# Minibinder mutations at a helix and loop surface of PilT

The target is a protein from Snodgrassella annotated as twitching motility protein PilT, and the sequence used here may represent a single domain of it. The binding site consists mainly of one exposed helix face and a neighbouring loop that carries a tyrosine between two aspartates.

Target sequence: MVKFLIDTNVFIQAKNFHYQFCFCEKFWNLILDLHERNILYSVKSVFYELTISNNKDELANWVTNNRPESFWLDHDKAASKYTEVINWAHNSQKFQEKAISDFADYDTADAWLVSYAAQFDYSIISQEKSNPDAKKKIYLADVAKEFNVPYFTIYEFLTKYTKPDFCYK

Starting minibinder, 84 residues: SELEKLFKKFDKKILKKHTSKEVKDVMKFVKKKVKGKEYTQELVDEILEGFIEALGKKPEFREAVKDAIKFYLKNKKILKKEKQ

All structures and binding effects described here come from computation, with no experimental measurement.

The starting binder meets the site with its third and fourth helices. Helix 3 lies along target D76, A79, S80 and T83, while helix 4 runs from the loop at target Y106 and D107 to target N87 and H90. Each mutant is built on the running best, initially the starting design, and compared with it.

## The target N87 contact and the binder's tail

The first mutant is D45K+Y72F. Binder D45 rests against target T83, binder Y72 lies over target T83, I86 and N87, and both hydrogen-bond to N87. As far as predicted binding goes, the pair is strongly detrimental. No reliable complex emerges. Reversing the charge at position 45 and removing the hydroxyl at 72 may both disturb the bonding to N87, but their effects cannot be separated.

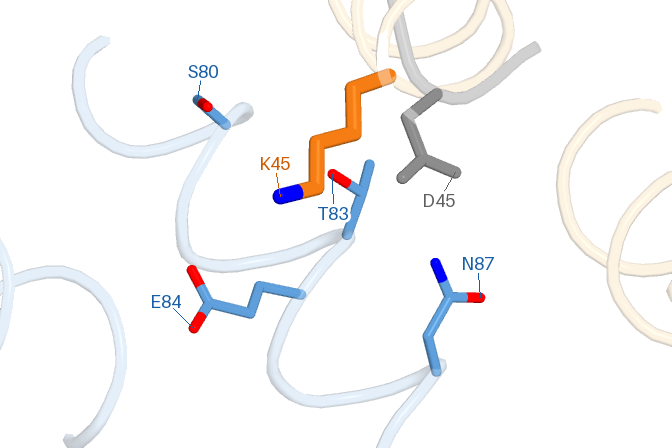
D45K beside target S80, T83, E84 and N87, with the old side chain in gray, the new one in orange and target residues in blue. Here and below, any dashes link polar atoms that lie close in one sampled model; only those that persist from model to model count as bonds in the text.

Q84H changes the binder's terminal residue, which only grazes target Q93. With Q84H in place, the binder is predicted to roughly match the running best. The histidine makes no lasting contact with the target, suggesting that the tail contributes little, and Q84 is retained.

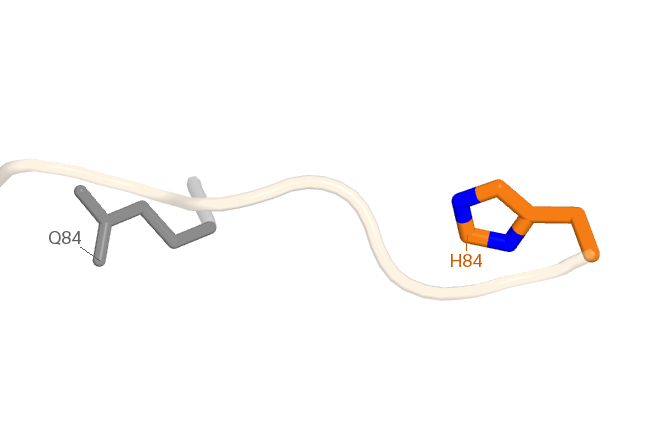
Q84H, with the old binder laid onto the new pose and no target residue near enough to draw.

Y72L replaces the binder tyrosine that covers target T83 and I86 and hydrogen-bonds to N87. Computed binding is sharply down against the running best. The mutant has no well-defined position on the target. Leucine has neither a flat ring nor a polar group, so hydrophobicity alone appears insufficient here.

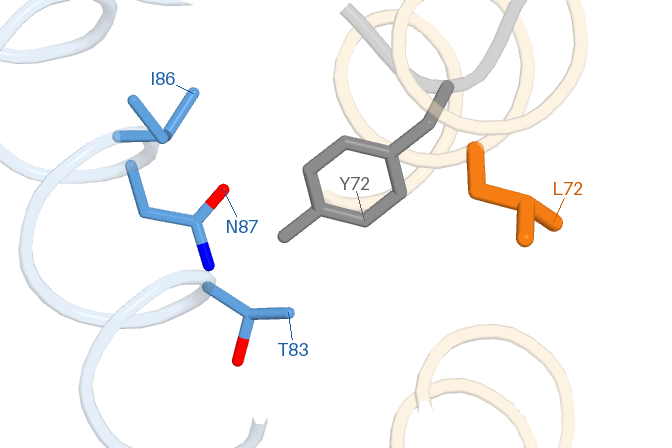
Y72L with target T83, I86 and N87.

## The helix 3 face and its surroundings

I52Y alters a helix 3 residue nestled among target D76, A79, Y82 and W112. In predicted standing, this mutant falls far below the running best. Its bound arrangement is uncertain, but a likely explanation is that a rigid tyrosine ring is too large for a recess that accommodates isoleucine.

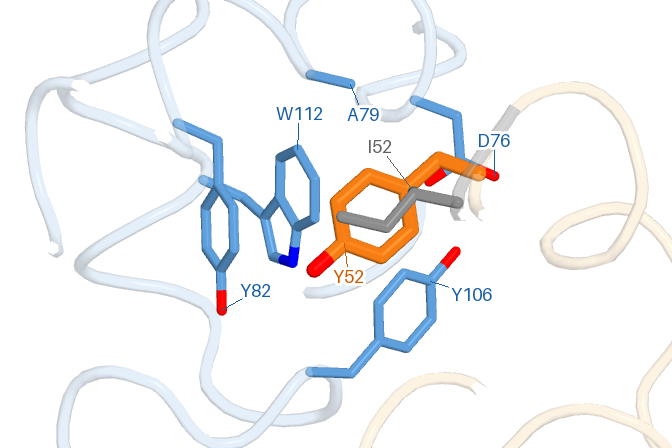
I52Y laid onto the earlier design's pose, among target D76, A79, Y82, Y106 and W112.

E49K reverses the charge of a binder residue lying against target A79 and S80. The prediction is that it may leave the binder about as potent as the running best. Lysine touches the same residues, and since neither is charged, the sign of the charge probably matters little. The mutation is not carried forward.

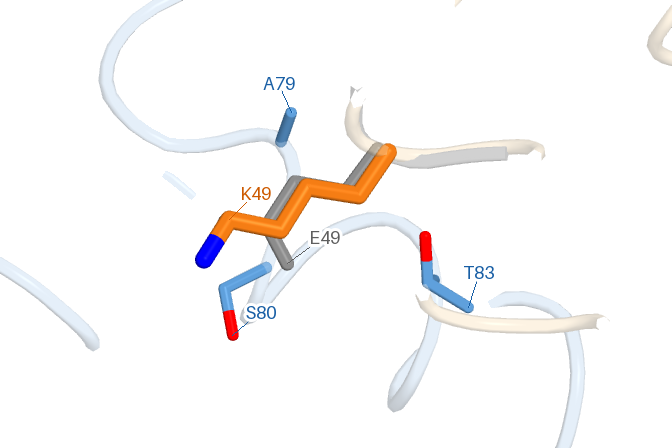
E49K with target A79, S80 and T83.

Y72R puts a long, positive side chain in place of the binder ring that lies on target T83, I86 and N87. For modelled binding, Y72R is severely detrimental. No dependable pose results. Arginine can donate hydrogen bonds, but its flexibility and charge may make it a poor substitute for a ring on this partly nonpolar surface.

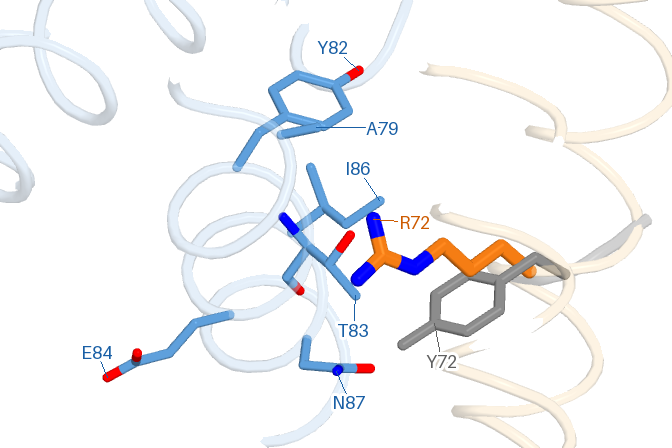
Y72R overlaid on the earlier design's pose, with target A79, Y82, T83, E84, I86 and N87.

I52K introduces a charge where the binder's isoleucine meets target D76, A79, Y82 and W112. With I52K in place, the binder is expected to underperform the running best by a wide margin. It cannot be placed reliably on the target. Although target D76 is acidic, the cost of burying a charge beside Y82 and W112 probably outweighs any attraction.

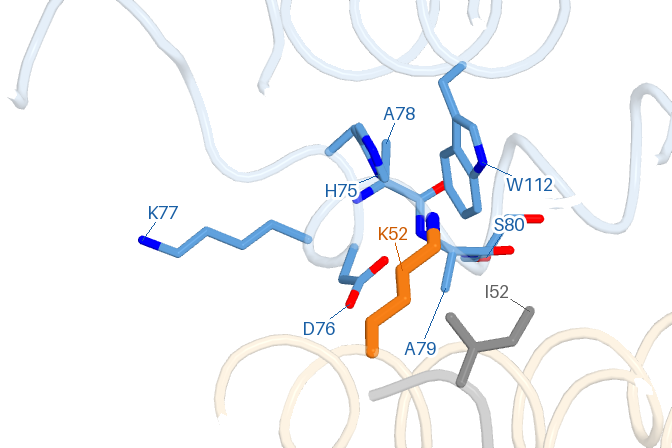
I52K laid onto the earlier design's pose, near target residues including D76, A79, S80 and W112.

G56K adds a side chain at the end of binder helix 3, where the glycine backbone hydrogen-bonds to target Y106. Predicted binding drops steeply relative to the running best. The complex is no longer well defined. Glycine probably lets the helix approach the target closely, leaving no room for lysine.

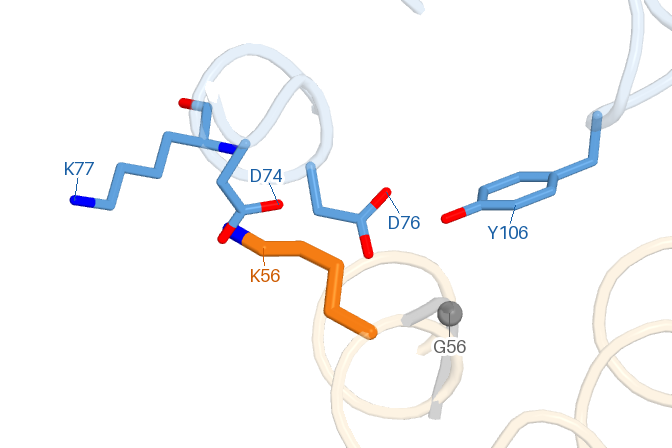
G56K overlaid on the earlier design's pose, with target D74, D76, K77 and Y106.

## The rim around target H90

K80H changes a residue late in binder helix 4 that lightly brushes target N91 and Q93. Its computed standing is about level with the running best. The histidine keeps a faint contact with Q93, and binder K76 gains a hydrogen bond to target N91. These peripheral polar contacts seem to be worth little, and K80 stays.

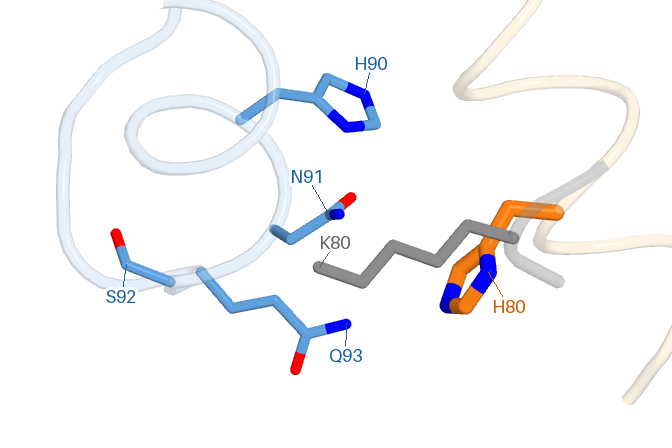
K80H with target H90, N91, S92 and Q93.

K76L replaces a binder lysine that lies against target N87 and H90. According to the prediction, it may render the binder far more potent than the running best. Leucine contacts the same residues, while binder Y72 loses its packing against N87 but keeps the hydrogen bond. The lysine was probably serving mainly as a hydrocarbon surface, which leucine supplies with less flexibility and no charge to draw out of water. K76L is carried forward.

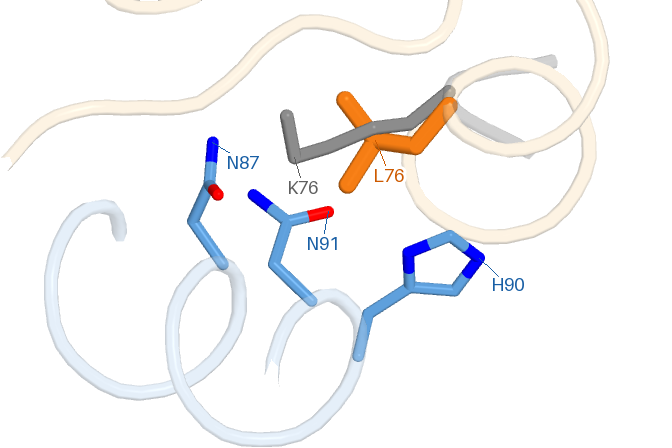
K76L with target N87, H90 and N91.

## The target Y106 loop and the A79 patch

G56L, made on the K76L design, puts a hydrophobic side chain on the binder glycine whose backbone bonds to target Y106. In terms of predicted binding, it is highly detrimental. No trustworthy complex is obtained. Since lysine and leucine fare alike despite their different chemistry, lack of space is the simplest explanation.

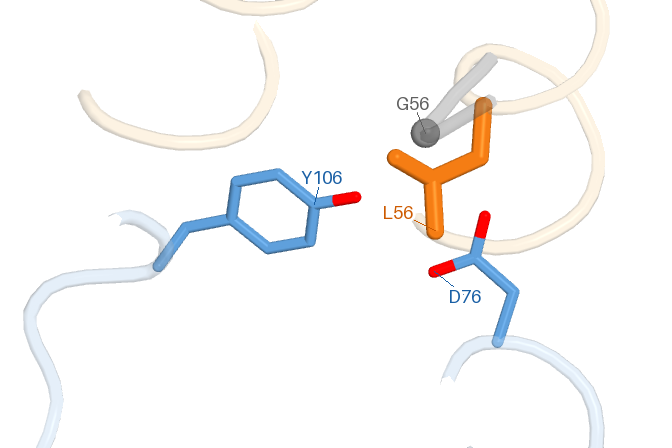
G56L with target D76 and Y106.

V65F enlarges the helix 4 valine that rests on target Y106. Carrying V65F, the binder is computed to fall well short of the running best, a large loss. Its placement becomes uncertain. Aromatic rings can stack favorably, but the gap that valine fills is probably too tight for phenylalanine.

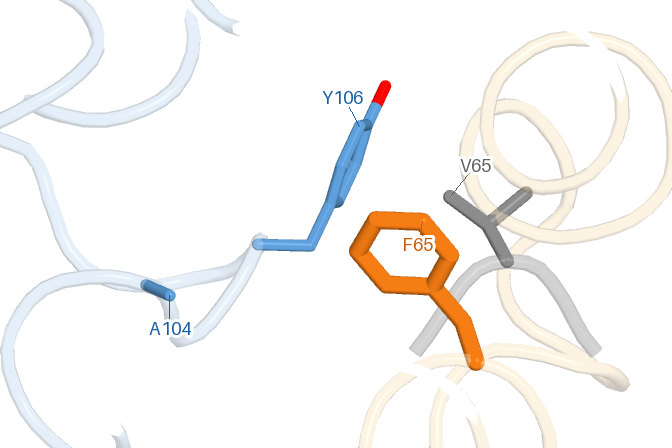
V65F with target A104 and Y106.

E49I exchanges the binder glutamate on target A79 and S80 for a branched hydrophobic residue. Modelled binding is up against the running best. Isoleucine keeps those contacts and also reaches target T83, although binder K77 loses its contact with target H90 and its salt bridge to E97. Given that lysine is neutral in effect at position 49, this patch appears to prefer a nonpolar surface to either charge. E49I joins K76L in the running best.

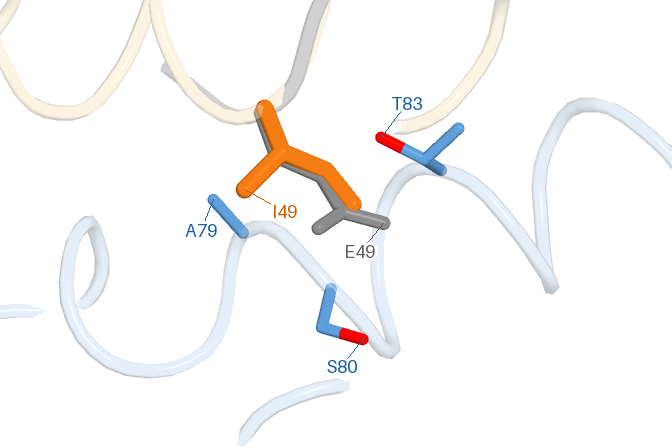
E49I with target A79, S80 and T83.

K66Y replaces a binder lysine that, in the running best, forms salt bridges with target D105 and D107 and lies against D107. This mutant's predicted standing is far beneath the running best. No clear binding pose remains. Tyrosine cannot replace the charge pairing with the acidic loop, and its bulk may add to the penalty.

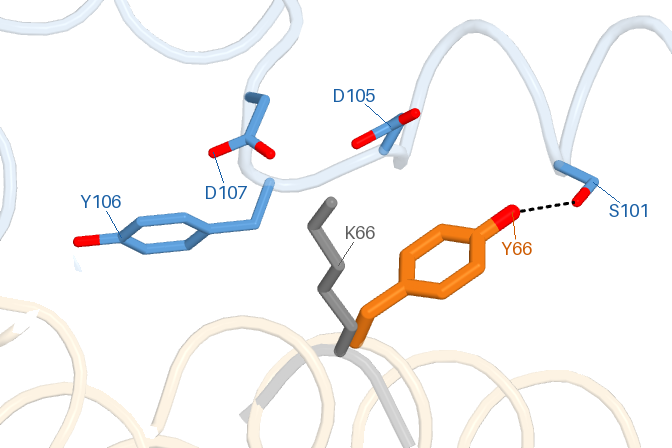
K66Y with target S101, D105, Y106 and D107.

I69V+K80L changes two positions in binder helix 4. I69 sits against target Y82, A104 and Y106, whereas K80 only skims target N91 and Q93. The pair may, by prediction, make the binder less potent than the running best. V69 retains only Y106, and L80 settles against target H90. Elsewhere, binder R62 and K66 gain contacts with target Y48 and Y106 respectively, but binder K57 loses its backbone hydrogen bond to target D76 and K66 its salt bridge to target D105. Thinner packing at position 69 is a plausible cause, though neither mutation is tested alone, and neither is kept.

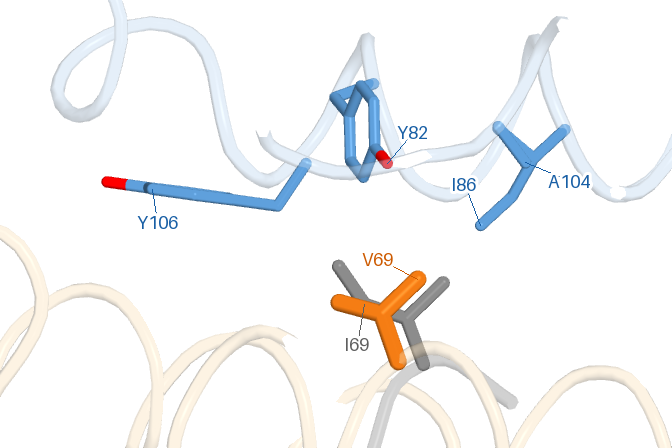
I69V with target Y82, I86, A104 and Y106.

## Helix 4 between target N87 and Y106

Y72R is now made on the K76L+E49I design, where the binder tyrosine covers target T83 and I86 and hydrogen-bonds to N87. As far as computed binding goes, it is detrimental, though less severely than on the starting design. Arginine keeps the bond to N87 but gives up the ring's packing. Binder L73 shifts from target I86 to S101, and binder K66 no longer lies against target D107. Binder D45 and K77 regain their polar links to target N87 and E97 respectively. The improved surroundings may hold the complex together, but a hydrogen bond from a flexible, charged chain still seems no match for one from a ring.

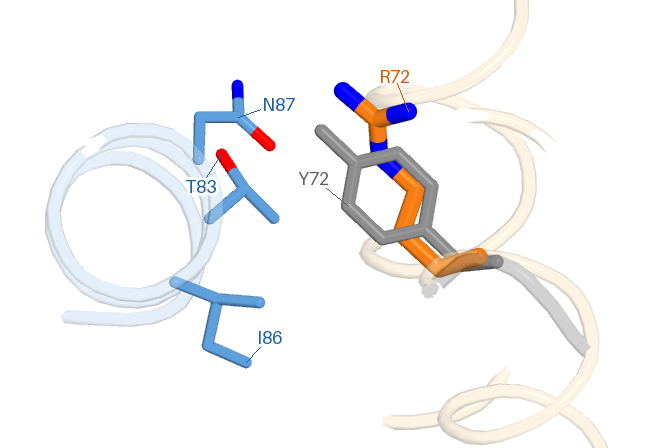
Y72R with target T83, I86 and N87.

V65I adds a single carbon to the binder valine that touches target Y106. With V65I in place, the binder is predicted to outperform the running best. Isoleucine stays on Y106, binder Q41 and D45 gain hydrogen bonds to target N87, and binder R62 reaches target Y48. In exchange, binder L48 leaves target T83, binder G56 loses its backbone bond to Y106, and binder K57 loses its salt bridge to target D74. A small aliphatic extension probably fills space that phenylalanine overfills, although the scattered changes suggest that a slight resettling of the binder also contributes. V65I is carried forward.

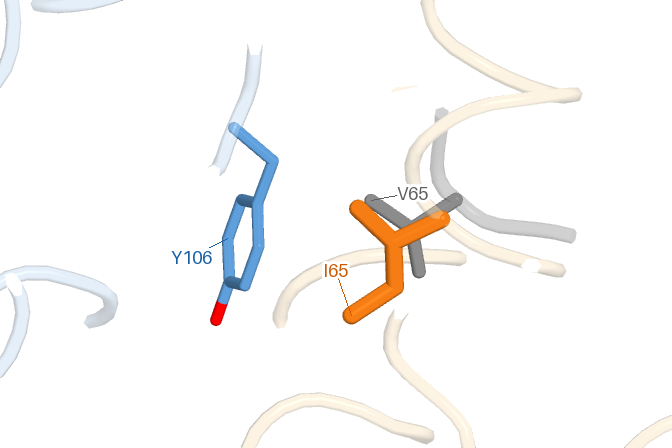
V65I with target Y106.

G50I+Y72H alters a helix 3 glycine with no persistent target contact, together with the binder tyrosine on target T83, I86 and N87. Predicted binding rises relative to the running best. H72 keeps the hydrogen bond to N87 without the tyrosine's packing, and I50 makes no stable contact with the target. Binder L48 returns to target T83 as binder I49 leaves it, binder K80 bonds to the backbone of target N91, and binder Q41 loses its bond to N87. Histidine may serve as a compact polar ring, and replacing glycine may stabilize helix 3. The contacts do not clearly explain the gain, and neither mutation can be credited alone. Both are kept.

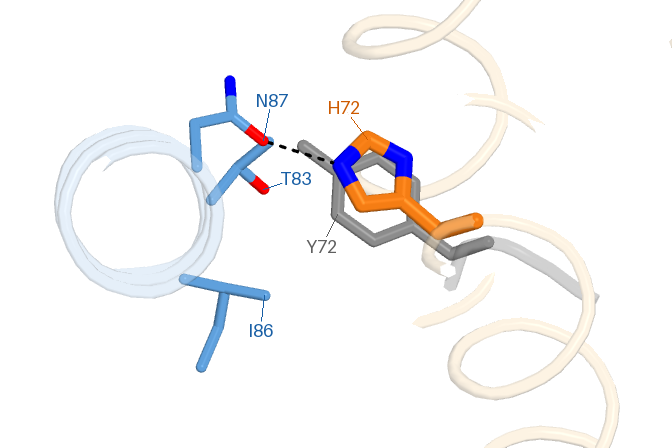
Y72H with target T83, I86 and N87.

## The interface as a whole

The best design overall carries E49I+G50I+V65I+Y72H+K76L. It is predicted to bind far better than the starting design, and its interface is modelled with confidence.

Final sequence: SELEKLFKKFDKKILKKHTSKEVKDVMKFVKKKVKGKEYTQELVDEILIIFIEALGKKPEFREAIKDAIKFHLKNLKILKKEKQ

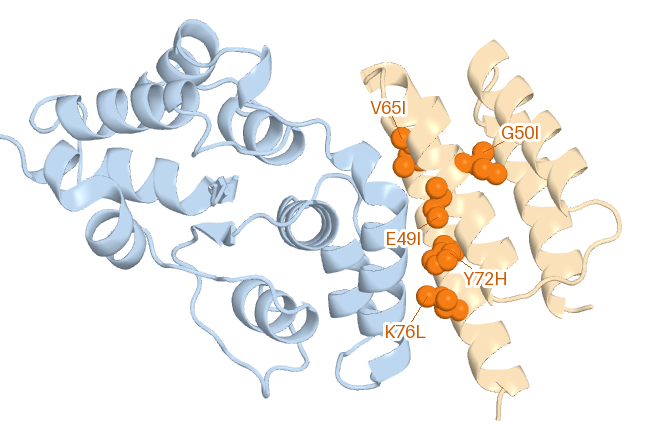
The whole final complex, with the target in pale blue, the binder in pale orange and the side chains that differ from the start as orange spheres.

The predictions favor a binder that presents closely fitted aliphatic side chains to this target. Isoleucine suits binder position 52, against target Y82 and W112, and position 65, against target Y106. It probably suits position 69 too, though that evidence comes from a double mutant. Nonpolar residues are also preferred toward the edges, with isoleucine at 49 on target A79 and S80, and especially leucine at 76 on target N87 and H90.

Around this packing, the predictions favor a positive residue at binder position 66, facing target D107 alongside binder R62, and a ring at 72 that can hydrogen-bond to target N87. That ring can be tyrosine, or histidine when accompanied by I50, and binder D45 bonds to the same asparagine in the best design. The tested swaps to histidine at binder positions 80 and 84 make little difference. The changes to avoid are a large side chain in place of G56, aromatic bulk at 52 or 65, a buried charge at 52, tyrosine in place of K66, and leucine or arginine at 72.